Client: I want to understand what makes a binder better against an anti-sigma factor antagonist from Verrucomicrobiota, possibly one domain of a longer protein. Here are the two chains.
Target sequence: MSTVIDGHLDNGILRVKLDVNRMDAFAARDFKKQVDLIWSKDVKQVELDFKQVGFIDSSGVGALLGVYKRLTNTDGQVRLTSVQAPVQSVIELLRLHRIFKIEN
Starting binder, a minibinder of 82 residues: SNDEEAFYKALKEFAKRYRKNRKTMTSKSQALSLAKKYVSKYFSGFSAKEINYNINFFAEVFYDLYEIKKERKARGEEDDDD

In silico complex, binder last:
């Protein structure tokens, strides 16, 4: 049984590796469930490793916005690392650079 | 793939149309109407179910984004965009 994420909490930072090539409707659904399973009150920031992700659609973006919303009350940051060009294009078209911190 | 290309074309069109209408986009139903108008043509080879699925997700994502950016702007964390 494979998972969509591999995540752990590191001193207030939830570090999440996305273990899929596409953040589409199926991956987004499982991502949300798996984030729920590892989420706790101790999460102050989230780091999402996009190294394997070559495509994201509207469902995937919606899931990421859900993570952002969880942190709004704590002023915590959602950081995206190792973002590939196709995903970067989506980020640019949606102007998400102020909602997510992009660090490649 | 064919679905990825359709998504990117639809996204580029919808983002442009949404930004041009953002001052009048005050409800989820308005976002849905705009998505129906401008997104469906990019999925013409897809089933009606898949077309409706994409229309609803475009509307939901952009409306969520509008609400987030509005809240951030009220806090001084967001610039005015055209």
């Amino acid at each position: 049984m494979s998972t969509v994420i591999d995540g752990h909490l590191d001193n207030g930072i939830l570090r999440v590796k996305l273990d899929v090539n596409r953040m589409d409707a199926f991956a987004a659904r499982d991502f949300k469930k798996q984030v729920d399973l590892i989420w706790s009150k101790d999460v102050k920031q989230v780091e999402l490793d996009f190294k394997q992700v070559g495509f994201i659609d509207s469902s995937g973006v919606g899931a990421l916005l859900g993570v952002y919303k969880r942190l709004t009350n704590t002023d915590g940051q959602v950081r995206l690392t190792s973002v590939q060009a196709p995903v970067q294009s989506v980020i640019e078209l949606l102007r998400l650079h102020r909602i997510f911190k992009i660090e490649n | 793939s064919n679905d990825e290309e359709a998504f990117y074309k639809a996204l580029k069109e919808f983002a442009k149309r949404y930004r041009k209408n953002r001052k009048t986009m005050t409800s989820k139903s308005q976002a849905l109407s705009l998505a129906k108008k401008y997104v469906s043509k990019y999925f013409s080879g897809f089933s009606a179910k898949e077309i409706n699925y994409n229309i609803n997700f475009f509307a939901e994502v952009f409306y969520d984004l509008y609400e987030i950016k509005k809240e951030r702007k009220a806090r001084g964390e967001e610039d005015d965009d055209d």
How does this design sit on the target?

Consultant: Everything here is computed, structures and binding outcomes alike; nothing has been measured. In the predicted pose, helices 1 and 3 of the binder do most of the work. On helix 1, the binder's Asp3 and Glu4 form salt bridges with the target's Arg22. Phe7 packs against Phe55, Asp57 and Ser58, while Leu11 reaches a greasy patch made of Val90, Leu93 and Leu94. Further along, Arg19 hydrogen-bonds to the backbone of Leu93. On helix 3, Tyr53 meets Ala25 and Ser59, Asp64 pairs with Lys69, Ile68 packs on Leu65, Tyr68, Lys69 and Ile99, and Arg72 bonds to Tyr68 and to the backbone of Arg98. The target therefore offers an oily groove with charged residues around it.

Client: Start with R75E, on helix 3. How should that variant be ranked against the starting design?

Consultant: Below it, by prediction, so the starting design remains the running best. The binder's Arg75 only grazes the target's Tyr68 and Thr72, and Glu75 has no steady contact at all. Nearby, Phe57 loses its packing on Ser59 and Leu65 loses Leu94. The mutation swaps a positive charge for a negative one, which may be what this spot tolerates poorly, though the local contacts are too thin to prove it.

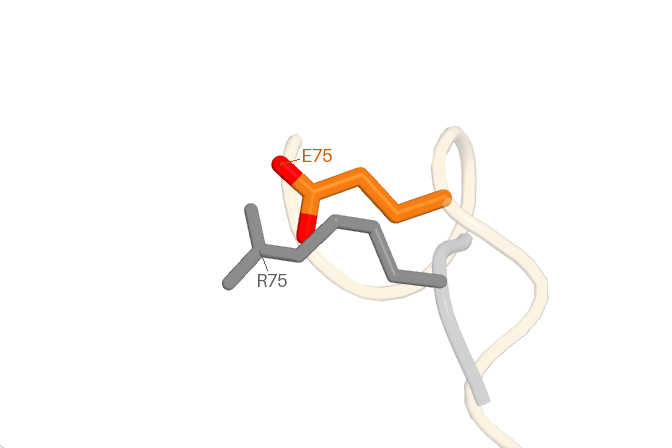
Close-up of R75E, with the old side chain in gray and the new one in orange; target residues are blue in these views, but none lies close enough to be drawn here. These views use one predicted model apiece and draw its polar contacts as dashes; a bond that most other predictions lack is treated as absent in the text.

Client: Next is R19M, on helix 1. In which direction does it push binding?

Consultant: Downward, according to the model, and the mutation is dropped. Arg19 hydrogen-bonds to the backbone of the target's Leu93 and packs on Arg95, despite sitting near that residue's like charge. Met19 keeps only the packing on Arg95. The likely reason is the lost hydrogen bond, which a methionine side chain cannot replace here. Escaping the like charge does not appear to make up for it.

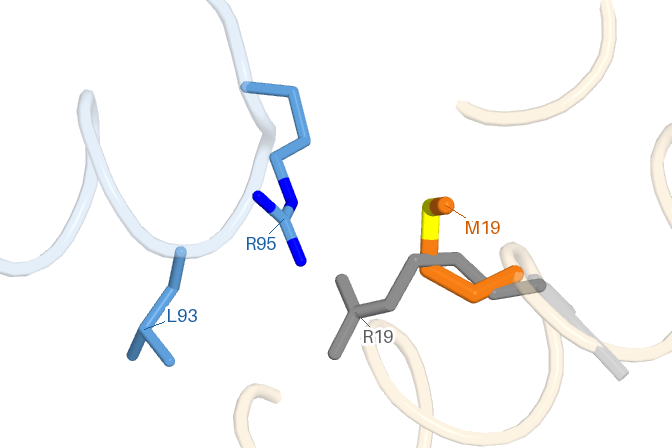
Close-up of R19M beside the target's Leu93 and Arg95.

Client: Now F58L, on helix 3. Describe its binding consequence.

Consultant: Improvement, as predicted, and Leu58 joins the running best. The binder's Phe58 makes only slight contact with the target's Ser58. With leucine there, the backbone of residue 58 hydrogen-bonds to Ser58, and the neighbouring Val61 gains packing on Leu94. A plausible reading is that a bulky aromatic ring earns little beside a small polar serine, so a smaller side chain suits the spot better.

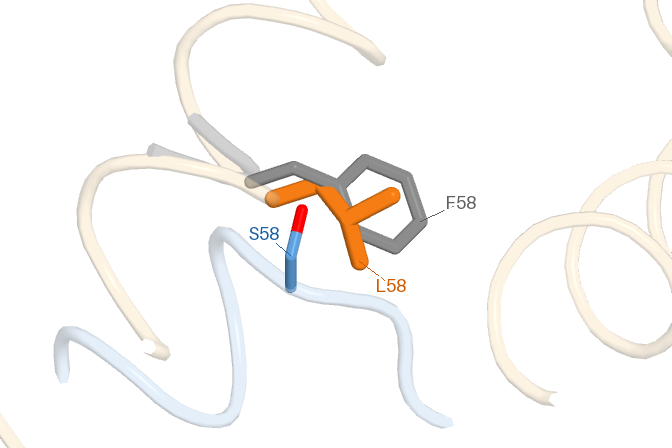
Close-up of F58L beside the target's Ser58.

Client: Take I68Y/E78Q together, one on helix 3 and one in the loop after it. Does the pair affect how the binder binds?

Consultant: It seems to: binding is predicted to weaken by a large margin, and neither mutation is kept. Ile68 packs on the target's Tyr68, Lys69 and Ile99, and Glu78 forms a salt bridge with Arg98. In the variant, the model cannot place either new side chain with confidence, so there are no new contacts to interpret. Gln78 lacks the charge needed for a salt bridge, and Tyr68 puts a polar hydroxyl where an oily side chain was. Which change does the harm cannot be told from the pair.

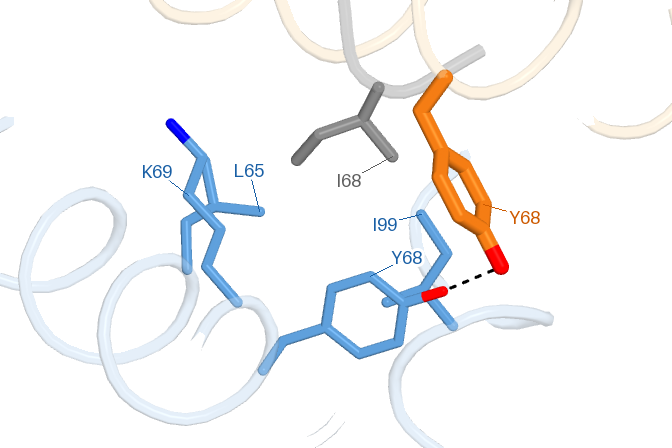
Close-up of I68Y, with the target's Leu65, Tyr68, Lys69 and Ile99.

Client: Back to helix 1 for R19F. How should this one be ranked against the running best?

Consultant: Below the reference, on the computed ranking, so Arg19 stays. Phe19 packs on the target's Leu94 and Arg95, but the hydrogen bond to the backbone of Leu93 is gone. The backbone of the binder's Asp82 picks up a bond to Arg95, evidently without rescuing the variant. As with methionine, the probable cost is the lost polar contact, and extra oily surface does not repay it.

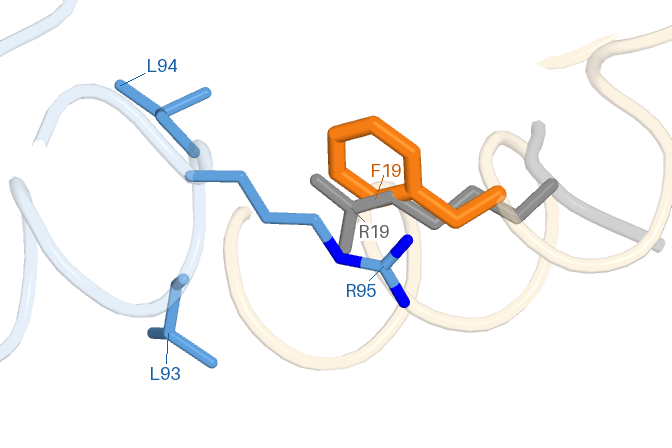
Close-up of R19F, with the target's Leu93, Leu94 and Arg95.

Client: What about N54H, near the start of helix 3? Which way does it push binding?

Consultant: Upward, in the prediction, and His54 is carried forward alongside Leu58. The new side chain itself does little: Asn54 brushes the target's Ser58, and His54 brushes Asp57. The visible gain is next door, where Tyr53 now hydrogen-bonds to Asp57 and to the backbone of Ala25, and also packs on Asp57. The benefit may thus be indirect, through a better-engaged Tyr53.

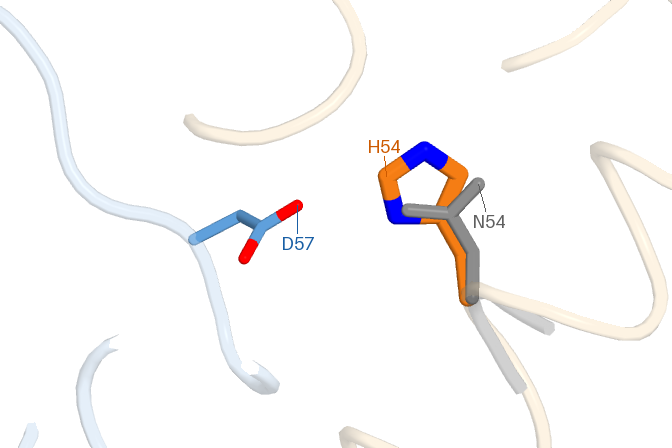
Close-up of N54H beside the target's Asp57.

Client: Then F57S/K69R, both on helix 3. A verdict on the consequence?

Consultant: Improvement, again as a prediction, and both mutations enter the running best. Phe57 packs on the target's Ser58 and Ser59, whereas Ser57 hardly meets them. At the other position, the binder's Lys69 has no steady contact, but Arg69 hydrogen-bonds to the backbone of Leu94 and Arg95. Asp64 and Ile68 also gain packing on Leu65, while Glu78 gives up its salt bridge with Arg98. Arg69's new bonds are the most obvious gain, but the two changes arrive together, so neither can claim the credit.

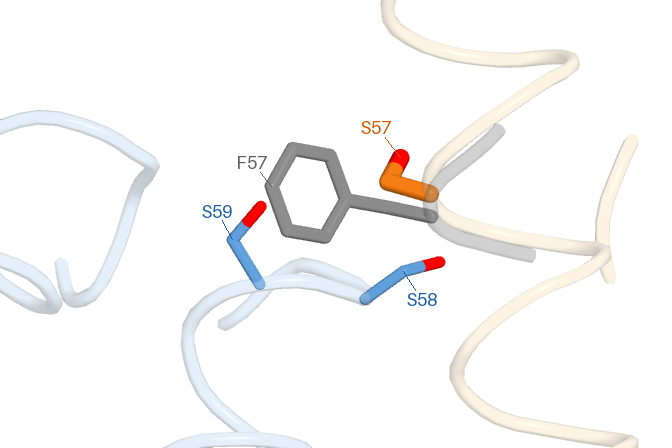
Close-up of F57S beside the target's Ser58 and Ser59.

Client: Consider L11Y, in the middle of helix 1. Does it affect binding?

Consultant: It seems to: the model expects much weaker binding, and Leu11 is retained. Leu11 packs on the target's Val90, Leu93 and Leu94. Tyr11 abandons all three, turning instead to Asp57 and Ser58 with a hydrogen bond to the backbone of Ser58. Tyr53 also loses its contacts with Asp57. The likely cause is the oily patch losing its oily partner, a loss the new polar bond does not cover.

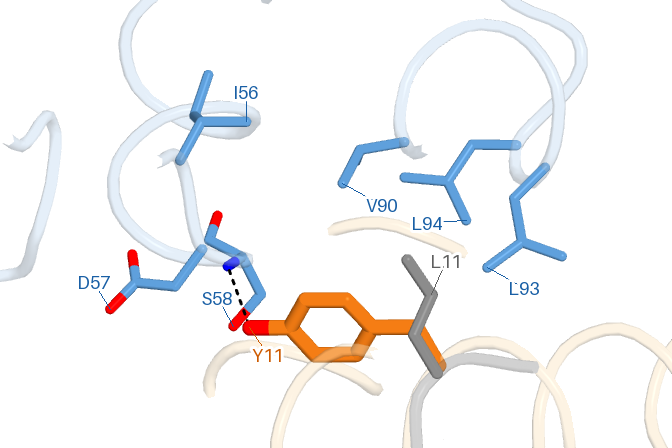
Close-up of L11Y, with the target's Ile56, Asp57, Ser58, Val90, Leu93 and Leu94.

Client: Position 75 comes up again with R75Q. How does it rank?

Consultant: Level with the reference, as far as the prediction can tell, so the running best keeps Arg75. Gln75 loses the faint touch on the target's Tyr68 and Thr72, and the only other change is that Glu77 no longer sits near the like charge of Asp75. Set beside R75E, this suggests that a neutral side chain is acceptable here and a negative one is not, although the comparison crosses two versions of the binder.

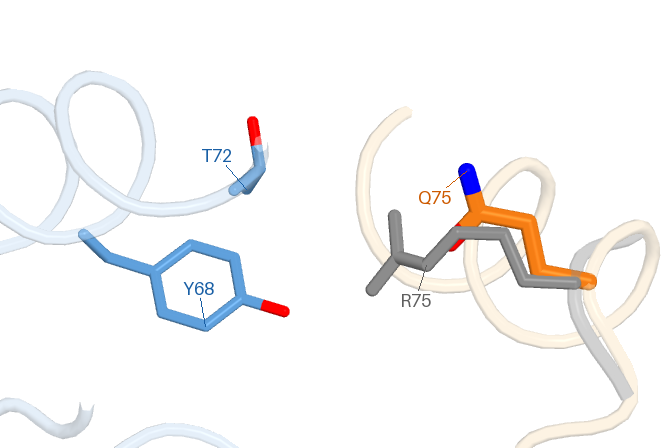
Close-up of R75Q beside the target's Tyr68 and Thr72.

Client: L11F/I68F puts a phenylalanine on each of the two helices. Which direction?

Consultant: Downward, and steeply, in the model's estimate; the running best is unchanged. Phe11 still packs on the target's Val90, Leu93 and Leu94. Phe68 holds on to Tyr68, Lys69 and Ile99 but loses Leu65. Elsewhere, Arg72 drops its bond to the backbone of Arg98 and Tyr53 its packing on Ser59, while Asp82 gains a salt bridge with Arg95. The larger rings may fit poorly where leucine and isoleucine sit, but the pair does not show which one matters more.

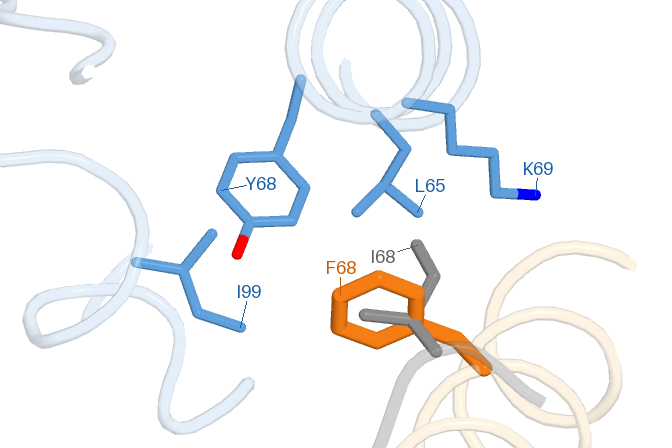
Close-up of I68F, with the target's Leu65, Tyr68, Lys69 and Ile99.

Client: And K12Q, beside Leu11 on helix 1? One word, please.

Consultant: None: the prediction shows no real change, and Lys12 stays. Both lysine and glutamine pack on the target's Leu93, and no other contact shifts. The positive charge apparently adds little here, since the contact survives without it.

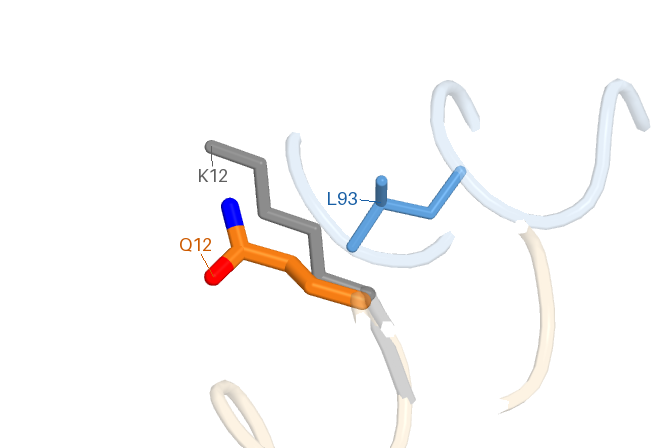
Close-up of K12Q beside the target's Leu93.

Client: D81S sits in the tail after helix 3. Does it affect binding?

Consultant: It doesn't appear to, on the computed outcome, and Asp81 remains. That is notable, because Asp81 packs on the target's Arg95 and forms a salt bridge with it, while Ser81 has no steady contact. Perhaps a charge pair in this loop is worth little, but the contacts alone would not have suggested a tie.

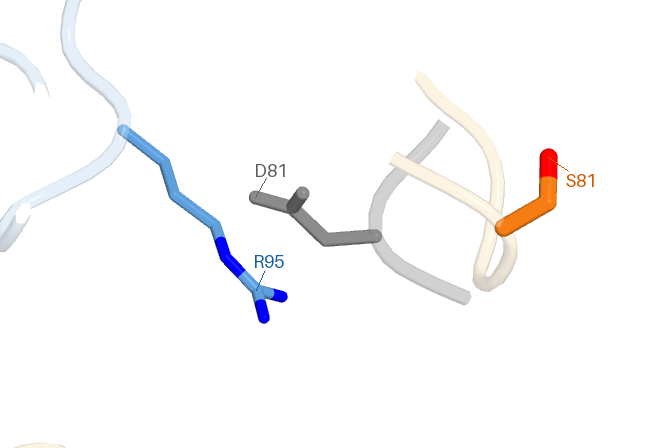
Close-up of D81S beside the target's Arg95.

Client: L58V revisits a position already changed. Where does it rank?

Consultant: Level with the running best, by prediction, which therefore keeps Leu58. Leucine and valine each touch the target's Ser58 only lightly, and nothing else moves. Both are small, oily side chains, so their similar standing is unsurprising.

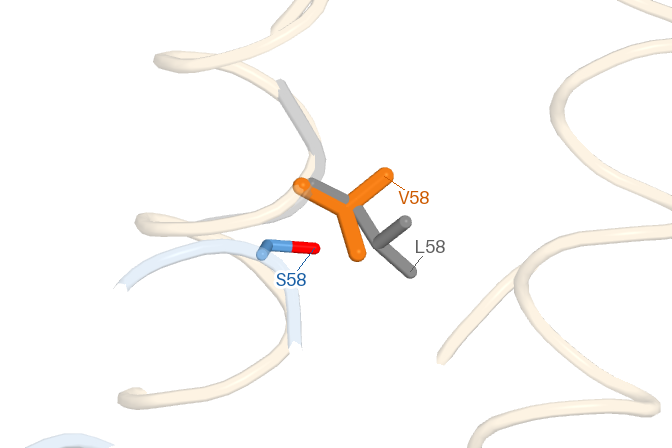
Close-up of L58V beside the target's Ser58.

Client: F62L/L65N changes two helix 3 residues. Which way does binding go?

Consultant: Nowhere; it is predicted to stay put, and neither mutation is adopted. Leu62 only grazes the target's Leu94, where Phe62 packs on it. The binder's Leu65 packs on Leu65, Leu94 and Leu96, whereas Asn65 hydrogen-bonds to the backbone of Leu94. On helix 1, Phe7 gains Val90, but Arg19 loses its bond to the backbone of Leu93. Gains and losses may roughly cancel, and the separate effects stay hidden.

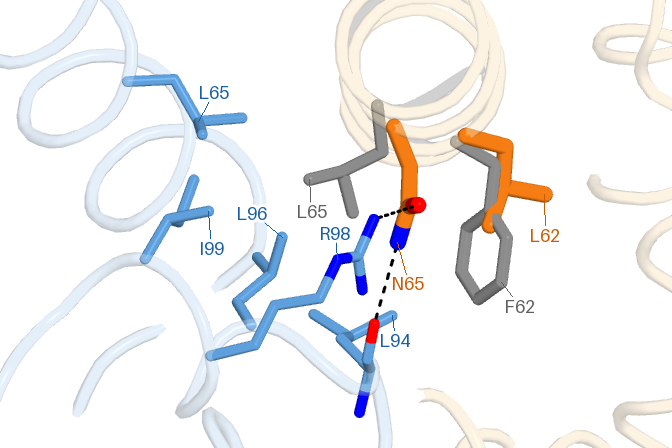
Close-up of F62L/L65N, with the target's Leu65, Leu94, Leu96, Arg98 and Ile99.

Client: F7V/Y53M touches both helices. Its consequence?

Consultant: Decline, in the prediction, so Phe7 and Tyr53 both stay. Val7 keeps the target's Phe55 and Asp57 but loses Ser58. Met53 still packs on Ala25, yet gives up its packing on Asp57 and Ser59 and its hydrogen bonds to both. Methionine has no hydroxyl to restore those bonds, which probably hurts, but the share owed to Val7 is unknown.

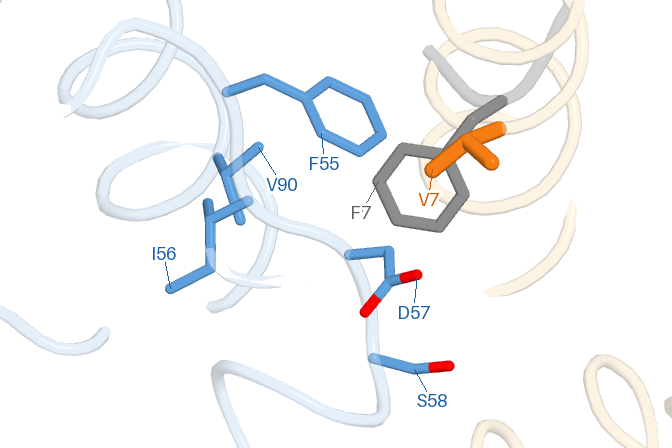
Close-up of F7V, with the target's Phe55, Ile56, Asp57, Ser58 and Val90.

Client: L58F returns the original phenylalanine to the present design. Does that affect binding?

Consultant: It seems to: binding is predicted to weaken, so Leu58 holds its place. Phe58 touches the target's Ser58 as lightly as leucine does. The losses lie elsewhere: Arg19's bond to the backbone of Leu93, Tyr53's packing on Asp57 and Asp64's packing on Leu65. This agrees with the earlier F58L result, and the ring's bulk is again the likeliest culprit.

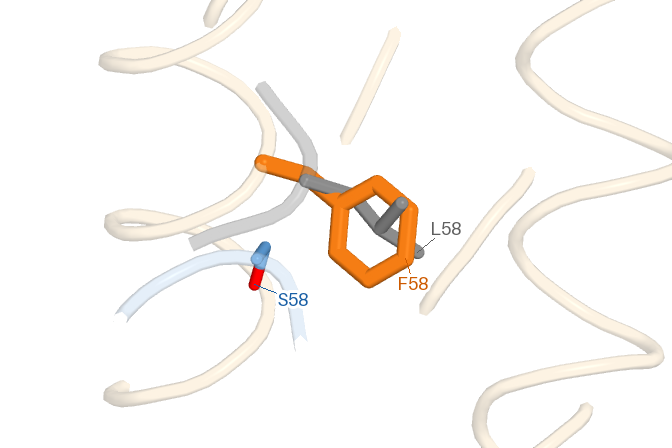
Close-up of L58F beside the target's Ser58.

Client: Which design stands at the end?

Consultant: The one carrying F58L, N54H and F57S/K69R, predicted to bind far better than the starting design.
Final binder sequence: SNDEEAFYKALKEFAKRYRKNRKTMTSKSQALSLAKKYVSKYFSGFSAKEINYHINSLAEVFYDLYEIRKERKARGEEDDDD

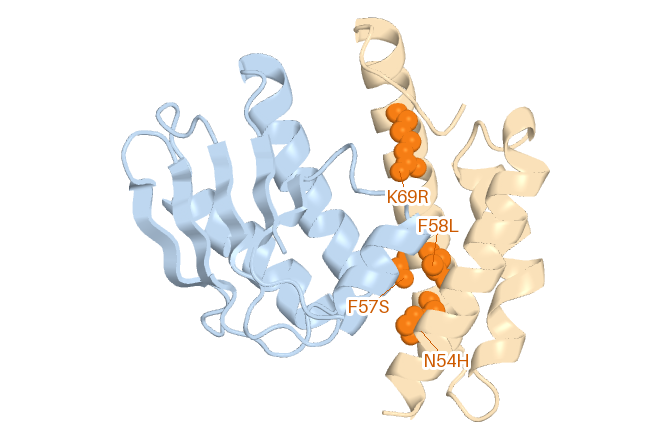
The whole final complex, with the target in pale blue, the binder in pale orange, and the side chains that differ from the start shown as orange spheres.

Client: So what does this target want from a binder?

Consultant: The predictions favor a mid-sized aliphatic residue at position 11, facing the target's Val90, Leu93 and Leu94. Tyrosine there costs a great deal, and phenylalanine does badly in a pair. Isoleucine at 68 looks right for the patch around Leu65, Tyr68 and Ile99; both aromatic replacements fall far behind, though each comes with a second mutation.

Polar reach matters too. Arginine at 19 beats both methionine and phenylalanine, most likely through the backbone of Leu93. Tyrosine at 53 bonds to Asp57 and Ser59, and histidine at 54 seems to help it; the case for keeping Tyr53 and Phe7 rests on one joint variant. Serine at 57 with arginine at 69 is favored as a pair. Asp3 and Glu4 opposite Arg22, Asp64 opposite Lys69, and Arg72 near Tyr68 and Arg98 all make sensible contacts, but remain untested.

At 58, choose leucine or valine over phenylalanine. At 75, avoid a negative charge; arginine or glutamine will do. Positions 12 and 81 tolerate the changes tried, as do 62 and 65 when changed together. The broader caution is that a visible contact is not always worth much: losing the salt bridge at 81 costs nothing noticeable, while swapping a side chain that barely touches the target, as at 58, can shift the prediction.